User: What is the target, and where does the antibody sit on it?

Expert: It is a restriction alleviation protein of the Lar family. The site takes in its N-terminal stretch, its strands and neighboring loops, and part of a helix. All structures here are computer models, and every binding outcome is a prediction from them, not a measurement.

User: Here is the target: MNYEPVPQLKPCPFCGKTPMMKWSLDKPIIECANRKCEIQPSTFLHVTTDNARKLASIWNKRKEDE

And the starting antibody Fv: VH: QVQLVQSGAEVKKPGASVKVSCKASGYTLRRAQIHWVRQAPGQGLEWIGEFLPAFRVANYNEKFKSKATMTVDTSTNTAYMELSSLRSEDTAVYYCASEWLVSRGSIKLYWGQGTLVTVSS VL: DIQMTQSPSSLSASVGDRVTITCSASSSDGIFYWYQQKPGKAPKLLIYDADILQSGVPSRFSGSGSGTDYTFTISSLQPEDIATYYCQQQSNPSSTFGQGTKVEIK

Backbone model:
Amino acid sequence: MNYEPVPQLKPCPFCGKTPMMKWSLDKPIIECANRKCEIQPSTFLHVTTDNARKLASIWNKRKEDE
Amino acid sequence: QVQLVQSGAEVKKPGASVKVSCKASGYTLRRAQIHWVRQAPGQGLEWIGEFLPAFRVANYNEKFKSKATMTVDTSTNTAYMELSSLRSEDTAVYYCASEWLVSRGSIKLYWGQGTLVTVSS
Amino acid sequence: DIQMTQSPSSLSASVGDRVTITCSASSSDGIFYWYQQKPGKAPKLLIYDADILQSGVPSRFSGSGSGTDYTFTISSLQPEDIATYYCQQQSNPSSTFGQGTKVEIK
Repeated sequence: MNYEPVPQLKPCPFCGKTPMMKWSLDKPIIECANRKCEIQPSTFLHVTTDNARKLASIWNKRKEDE
Repeated sequence: QVQLVQSGAEVKKPGASVKVSCKASGYTLRRAQIHWVRQAPGQGLEWIGEFLPAFRVANYNEKFKSKATMTVDTSTNTAYMELSSLRSEDTAVYYCASEWLVSRGSIKLYWGQGTLVTVSS
Repeated sequence: DIQMTQSPSSLSASVGDRVTITCSASSSDGIFYWYQQKPGKAPKLLIYDADILQSGVPSRFSGSGSGTDYTFTISSLQPEDIATYYCQQQSNPSSTFGQGTKVEIK
């Protein structure tokens, strides 16, 4: 059974805090858990993968760096 | 109802290994974040690590990276933690805990009853 | 690695007193939890994310704080509140407990 470290996650682009990787309702998500963040972005609505590296890459994607 | 039931107490000699089990009922561990925590007699709580079965990822407290191994058997809905190269200072109660997010800012957190591991020379 | 300083290590107070426990973390990046633990029992979560009181927890318990400094308060100490209390900061990739505060009745 191959277990890897939790992937490194970029800070929330709106508040700068480290996001959380959690199981939410029926699926895994990455989200900004800072309640003081005015945006609190999340992978909840559209992301369906349960692959940690893929989920992390989606969260880490920053359009300005492309 | 959600319940975590751990394996019974163990007595081991220094250098041995032990595998503690944590069986869940009322939900599937695949959909949880699992923690292992220990408490030496008369001491505080010490975080060993976390495991997210659905993602197949784990984080260990650096102190425990070479001592503890966390696994899950989803077919039996049971989490395991194996401790190797036991020393007397590993004598402690070992707890499993599972958590998941109910909604943004809200979690459910359940604890096992604890497993005493005694390492005696 | 997160350093966590919880204080005091122990306290003794009378029924009805206001009790305050503090935790200071070396990092401002994480989610703070507060636990109650009675002898021979697993910890019980009282406060999630610094100030969110868990279901079934009496309203005399509260938490506050931000950044690195967090406070847990029992507004009117009751006999059943004799326990050891722990803070915890959970962050990716690590988690750390405070060393605990033993609360006793005079």

This is the first template, meaning the best design so far. Numbering is sequential along each chain; binder residues are called heavy or light, and all others are the target's. What does light Gly30Asn do?

Expert: It is predicted to destabilize the complex. This CDR-L1 glycine has no steady target contact, and the variant cannot be placed with confidence, so contacts offer no explanation. The loop may need glycine's backbone freedom.

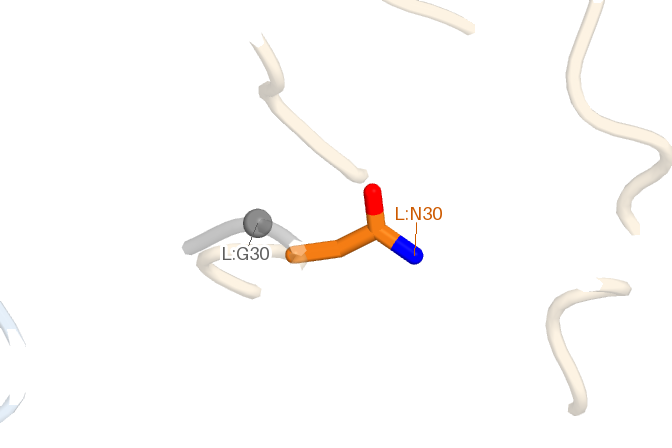
Light Gly30Asn laid onto the template's pose, with the old side chain gray and the new one orange; target residues, blue in these close-ups, are too distant to appear. In every panel, a dashed line is a polar contact in that particular model; the text follows the consensus of the predictions, so the two can differ.

User: And light Asp29Thr, next door?

Expert: Predicted stability is about unchanged, so the template stays. The aspartate packs against Thr18 and hydrogen-bonds to its side chain and backbone, whereas threonine makes no lasting contact. Light Ser28 also loses its backbone hydrogen bond to Lys17, but light Asn92 gains contacts with Val6 and Pro7, which may compensate.

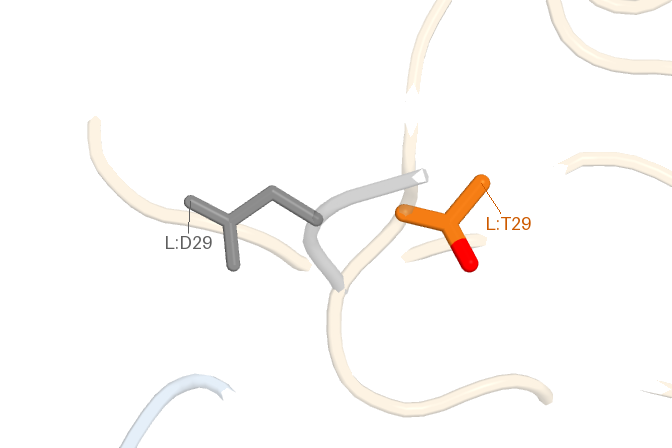
Light Asp29Thr, with the old binder laid onto the new pose and no target residue near enough to draw.

User: What about light Asp51Gln?

Expert: This is computed to be unfavorable. The CDR-L2 aspartate forms a salt bridge with Arg35, which neutral glutamine cannot do. Losing that charge pair is a plausible cause, though the variant's pose is too uncertain to confirm it.

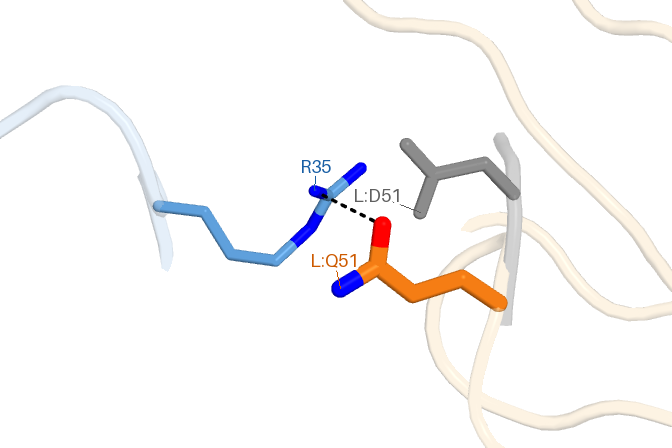
Light Asp51Gln beside target Arg35.

User: How does heavy Val57Asn fare?

Expert: The prediction is that it destabilizes the complex. In CDR-H2, the valine rests against Pro5 and Val6. No reliable pose emerges for asparagine, but a polar amide probably suits that nonpolar surface poorly.

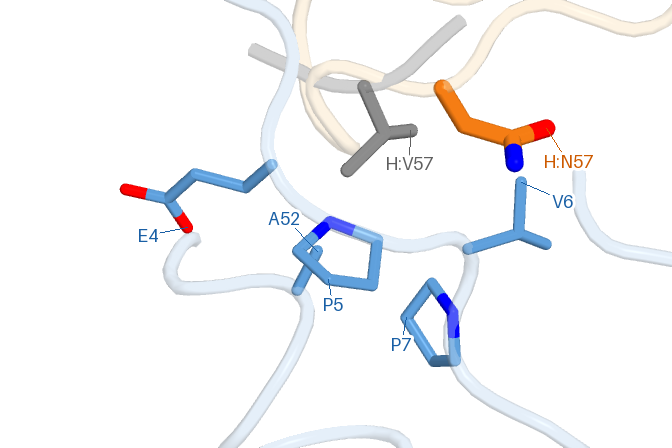
Heavy Val57Asn with target Glu4, Pro5, Val6, Pro7 and Ala52.

User: What happens with heavy Leu101Gln?

Expert: It is predicted to stabilize the complex and becomes the template. The CDR-H3 leucine lies against Lys22 and Ser24, with backbone hydrogen bonds to Trp23 and Leu25. Glutamine keeps the packing and hydrogen-bonds to Lys22, Ser24 and Glu31. Those backbone bonds drop out, as does the salt bridge from heavy Glu99 to Lys22, but an amide that both donates and accepts hydrogen bonds seems the better match for this polar patch.

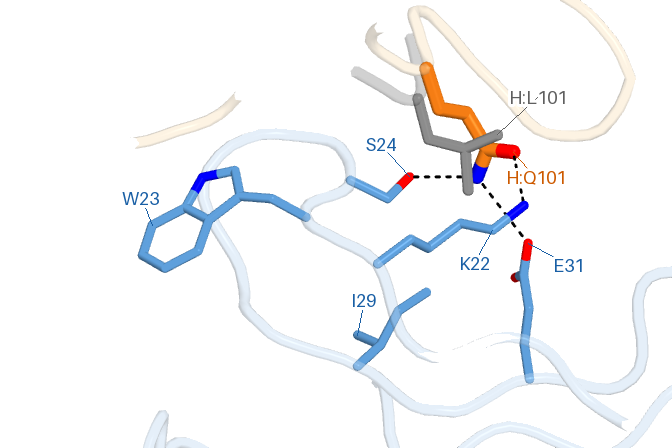
Heavy Leu101Gln among target Lys22, Trp23, Ser24, Ile29 and Glu31.

User: On that template, what does light Asp29Tyr do?

Expert: It is computed to be roughly neutral and is not kept. Tyrosine retains packing on Lys17 and Thr18 and reaches Pro11, but hydrogen-bonds to Thr18 only backbone to backbone. Elsewhere, light Gly30 gains a backbone bond to Lys17, while heavy Arg30 loses its salt bridge with Asp50. With threonine also tolerated, this position appears permissive.

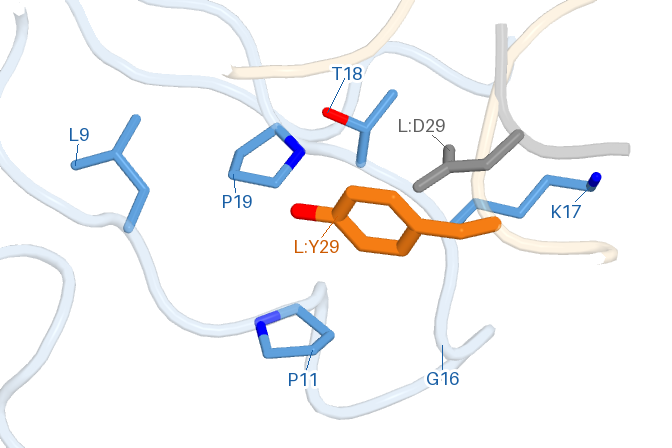
Light Asp29Tyr near target Pro11, Lys17, Thr18 and Pro19.

User: And heavy Phe55Tyr?

Expert: The substitution is computed to be unfavorable. This CDR-H2 phenylalanine nestles among Met21, Lys22, Pro28, Asp50, Ala52 and Leu55. Tyrosine keeps most of that packing and adds hydrogen bonds to the backbone of Lys22 and Ile29. The contacts alone don't explain the loss; perhaps burying a hydroxyl in a largely nonpolar pocket costs more than those bonds repay.

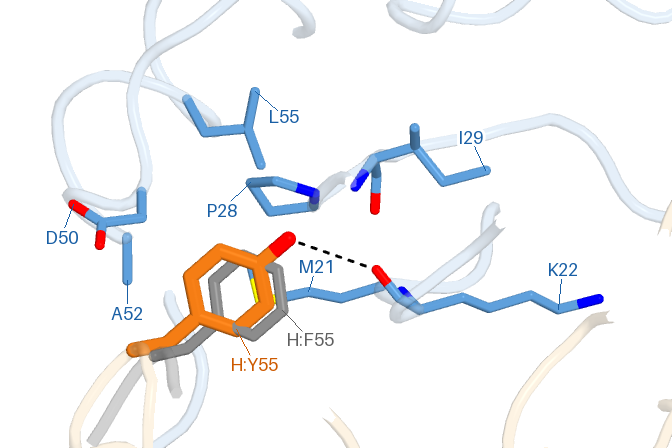
Heavy Phe55Tyr surrounded by target Met21, Lys22, Pro28, Ile29, Asp50, Ala52 and Leu55.

User: What about heavy Val57Tyr?

Expert: It is predicted to destabilize the complex severely. Valine's fit against Pro5 and Val6 gives way to a model with no trustworthy pose. The large ring and its hydroxyl may be hard to accommodate there.

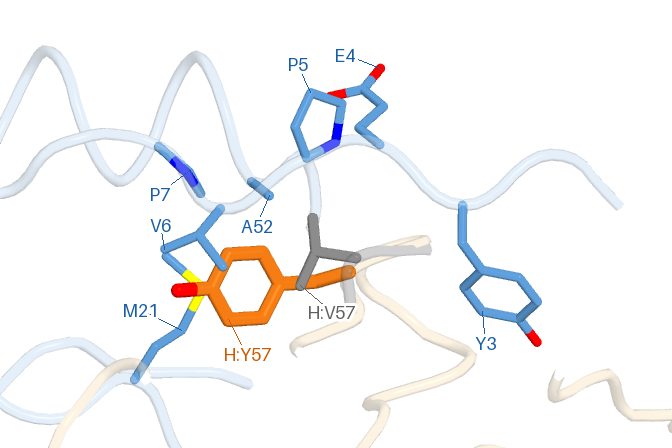
Heavy Val57Tyr with target Tyr3 through Pro7, Met21 and Ala52.

User: How does light Asp49Gln compare?

Expert: Computed stability hardly moves, and the template stands. Glutamine loses this CDR-L2 aspartate's salt bridge with Arg35 but preserves the packing and backbone hydrogen bond to it. Light Asp51 is still available to pair with that arginine, which may make this charge dispensable.

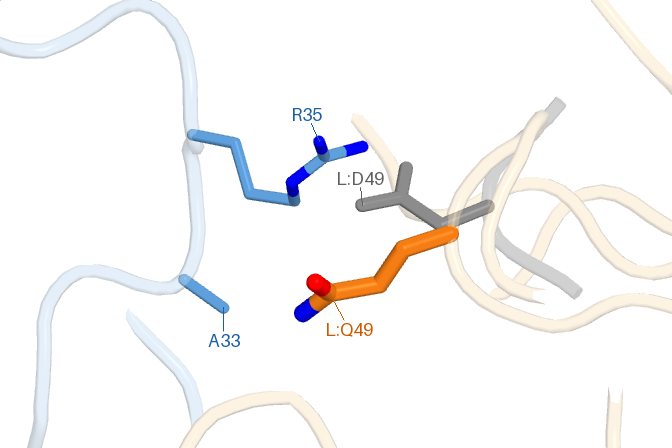
Light Asp49Gln beside target Ala33 and Arg35.

User: What does heavy Arg56Gln change?

Expert: It is predicted to have little effect and is not carried forward. Both side chains pack on Tyr3 from CDR-H2. The backbone hydrogen bond with Glu4 disappears, while heavy Thr71 comes against Tyr3. The positive charge seems unnecessary.

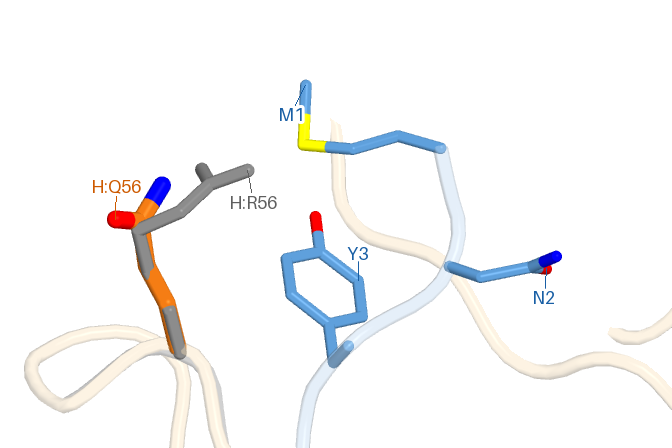
Heavy Arg56Gln near target Met1, Asn2 and Tyr3.

User: And light Gln90Lys?

Expert: The computed result is about even, so glutamine stays. Either residue only grazes Met20 from CDR-L3, leaving the added charge without an evident partner. Heavy Gln101 loses its hydrogen bond to Ser24, at no clear net cost.

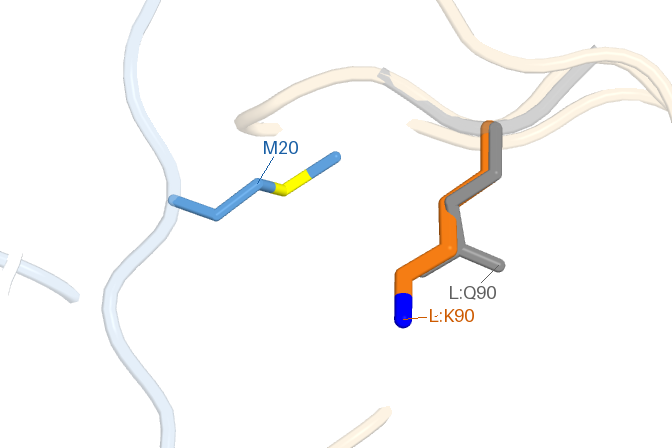
Light Gln90Lys beside target Met20.

User: What happens with heavy Val57Phe?

Expert: This variant is predicted to destabilize the complex. The ring keeps Pro5 and Val6 and also reaches Glu4, Pro7, Met21 and Ala52. However, heavy Ala58 loses its backbone hydrogen bond with Val6, and heavy Arg30 its salt bridge with Asp50, so the bulk may displace its neighbors. Together with asparagine and tyrosine, this suggests the position needs something both compact and nonpolar.

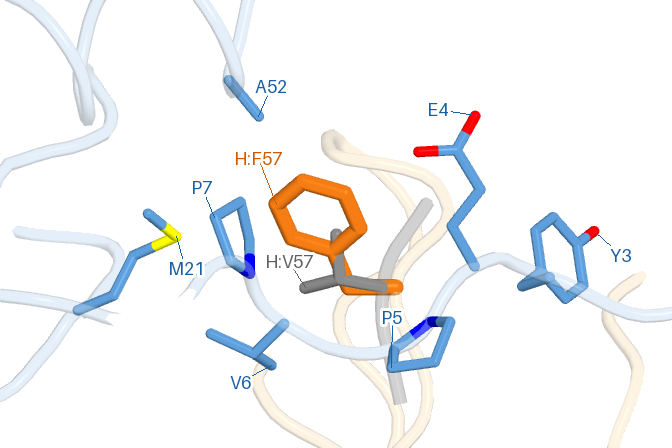
Heavy Val57Phe with target Tyr3 through Pro7, Met21 and Ala52.

User: How about light Ile31Val?

Expert: No real change in stability is predicted, and the template remains. The CDR-L1 isoleucine packs on Met20, while the shorter valine just brushes Met20 and Ala33. Light Asn92 picks up packing on Val6, possibly offsetting the looser fit.

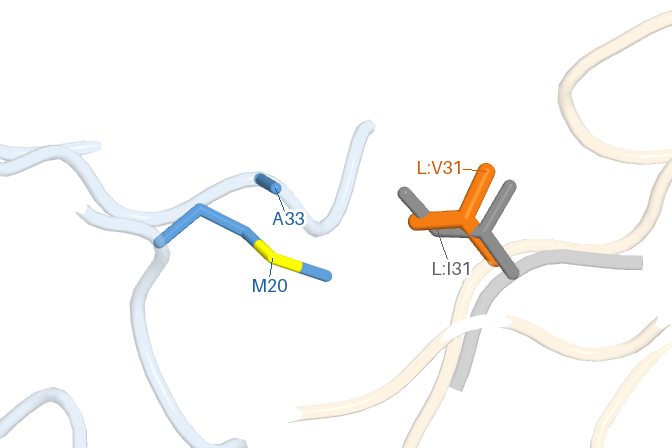
Light Ile31Val near target Met20 and Ala33.

User: What does heavy Arg31Met do?

Expert: It is computed to be favorable and joins heavy Gln101 in the template. Both arginine and methionine lie against Trp23 from CDR-H1, but methionine covers the ring without bringing a charge that needs water or a partner. That may be the advantage, along with new hydrogen bonds from heavy Trp100 and heavy Gln101 to the Leu25 backbone.

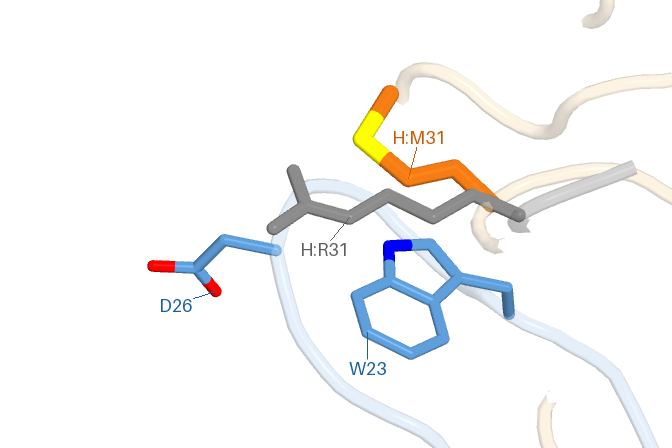
Heavy Arg31Met beside target Trp23 and Asp26.

User: And heavy Val102Asn?

Expert: A destabilized complex is predicted, so valine stays. Either residue makes only glancing contact with Leu25. The losses are next door in CDR-H3: heavy Trp100 gives up its bond to the Leu25 backbone, and heavy Gln101 its packing and hydrogen bond with Ser24. Valine may help hold the loop in shape.

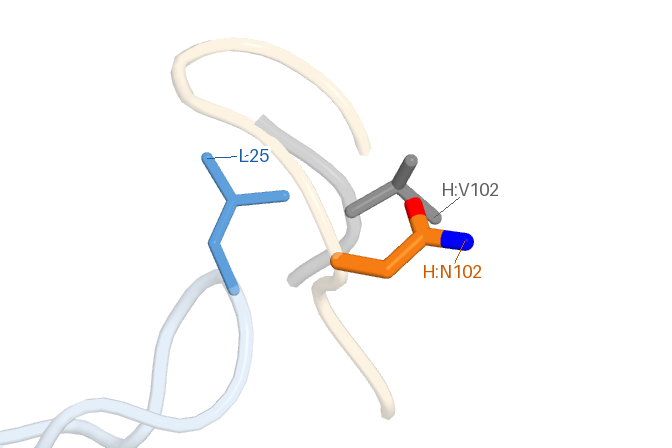
Heavy Val102Asn near target Leu25.

User: What about heavy Ala54Gly?

Expert: It is predicted to stabilize the complex and is kept. The CDR-H2 alanine packs on Trp23, whereas glycine merely skims Trp23 and Asp50. Heavy Phe55 now reaches Trp23 and heavy Met31 reaches Asp26, although heavy Trp100 loses its bond to Leu25. Removing the methyl group may let larger neighbors settle closer.

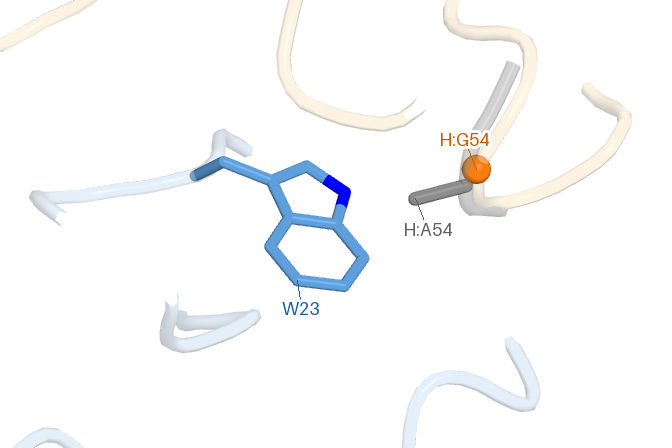
Heavy Ala54Gly beside target Trp23.

User: Which design is best overall?

Expert: The one combining heavy Leu101Gln, Arg31Met and Ala54Gly with the original light chain. It is computed to be far more favorable than the start, with moderate confidence in the modeled interface.

Its sequence is: VH: QVQLVQSGAEVKKPGASVKVSCKASGYTLRMAQIHWVRQAPGQGLEWIGEFLPGFRVANYNEKFKSKATMTVDTSTNTAYMELSSLRSEDTAVYYCASEWQVSRGSIKLYWGQGTLVTVSS VL: DIQMTQSPSSLSASVGDRVTITCSASSSDGIFYWYQQKPGKAPKLLIYDADILQSGVPSRFSGSGSGTDYTFTISSLQPEDIATYYCQQQSNPSSTFGQGTKVEIK

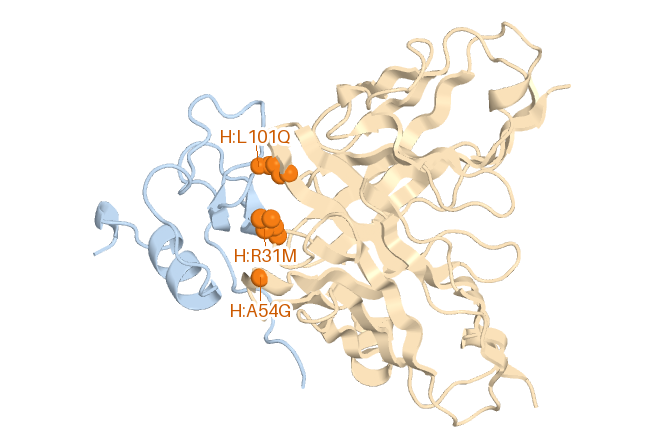
The whole final complex, with the target pale blue, the binder pale orange and the side chains that differ from the start as orange spheres.

User: So what does this target want from a binder?

Expert: The predictions favor nonpolar packing from the heavy chain: phenylalanine at heavy 55 in the pocket around Met21, Pro28 and Leu55, compact valine at heavy 57 against Pro5 and Val6, and methionine at heavy 31 on Trp23, with glycine at heavy 54 leaving room.

Around this, they favor matched polar groups: glutamine at heavy 101 for Lys22, Ser24 and Glu31, and aspartate at light 51 for Arg35. Heavy Arg104 also pairs with Glu31, though no variant tests it. Light 29, 31, 49 and 90 and heavy 56 tolerate the substitutions tried.

The predictions argue against a hydroxyl on the heavy 55 ring, polar or aromatic side chains at heavy 57, neutralizing light 51, and asparagine in place of light Gly30 or heavy Val102, which may matter for loop shape despite making little contact.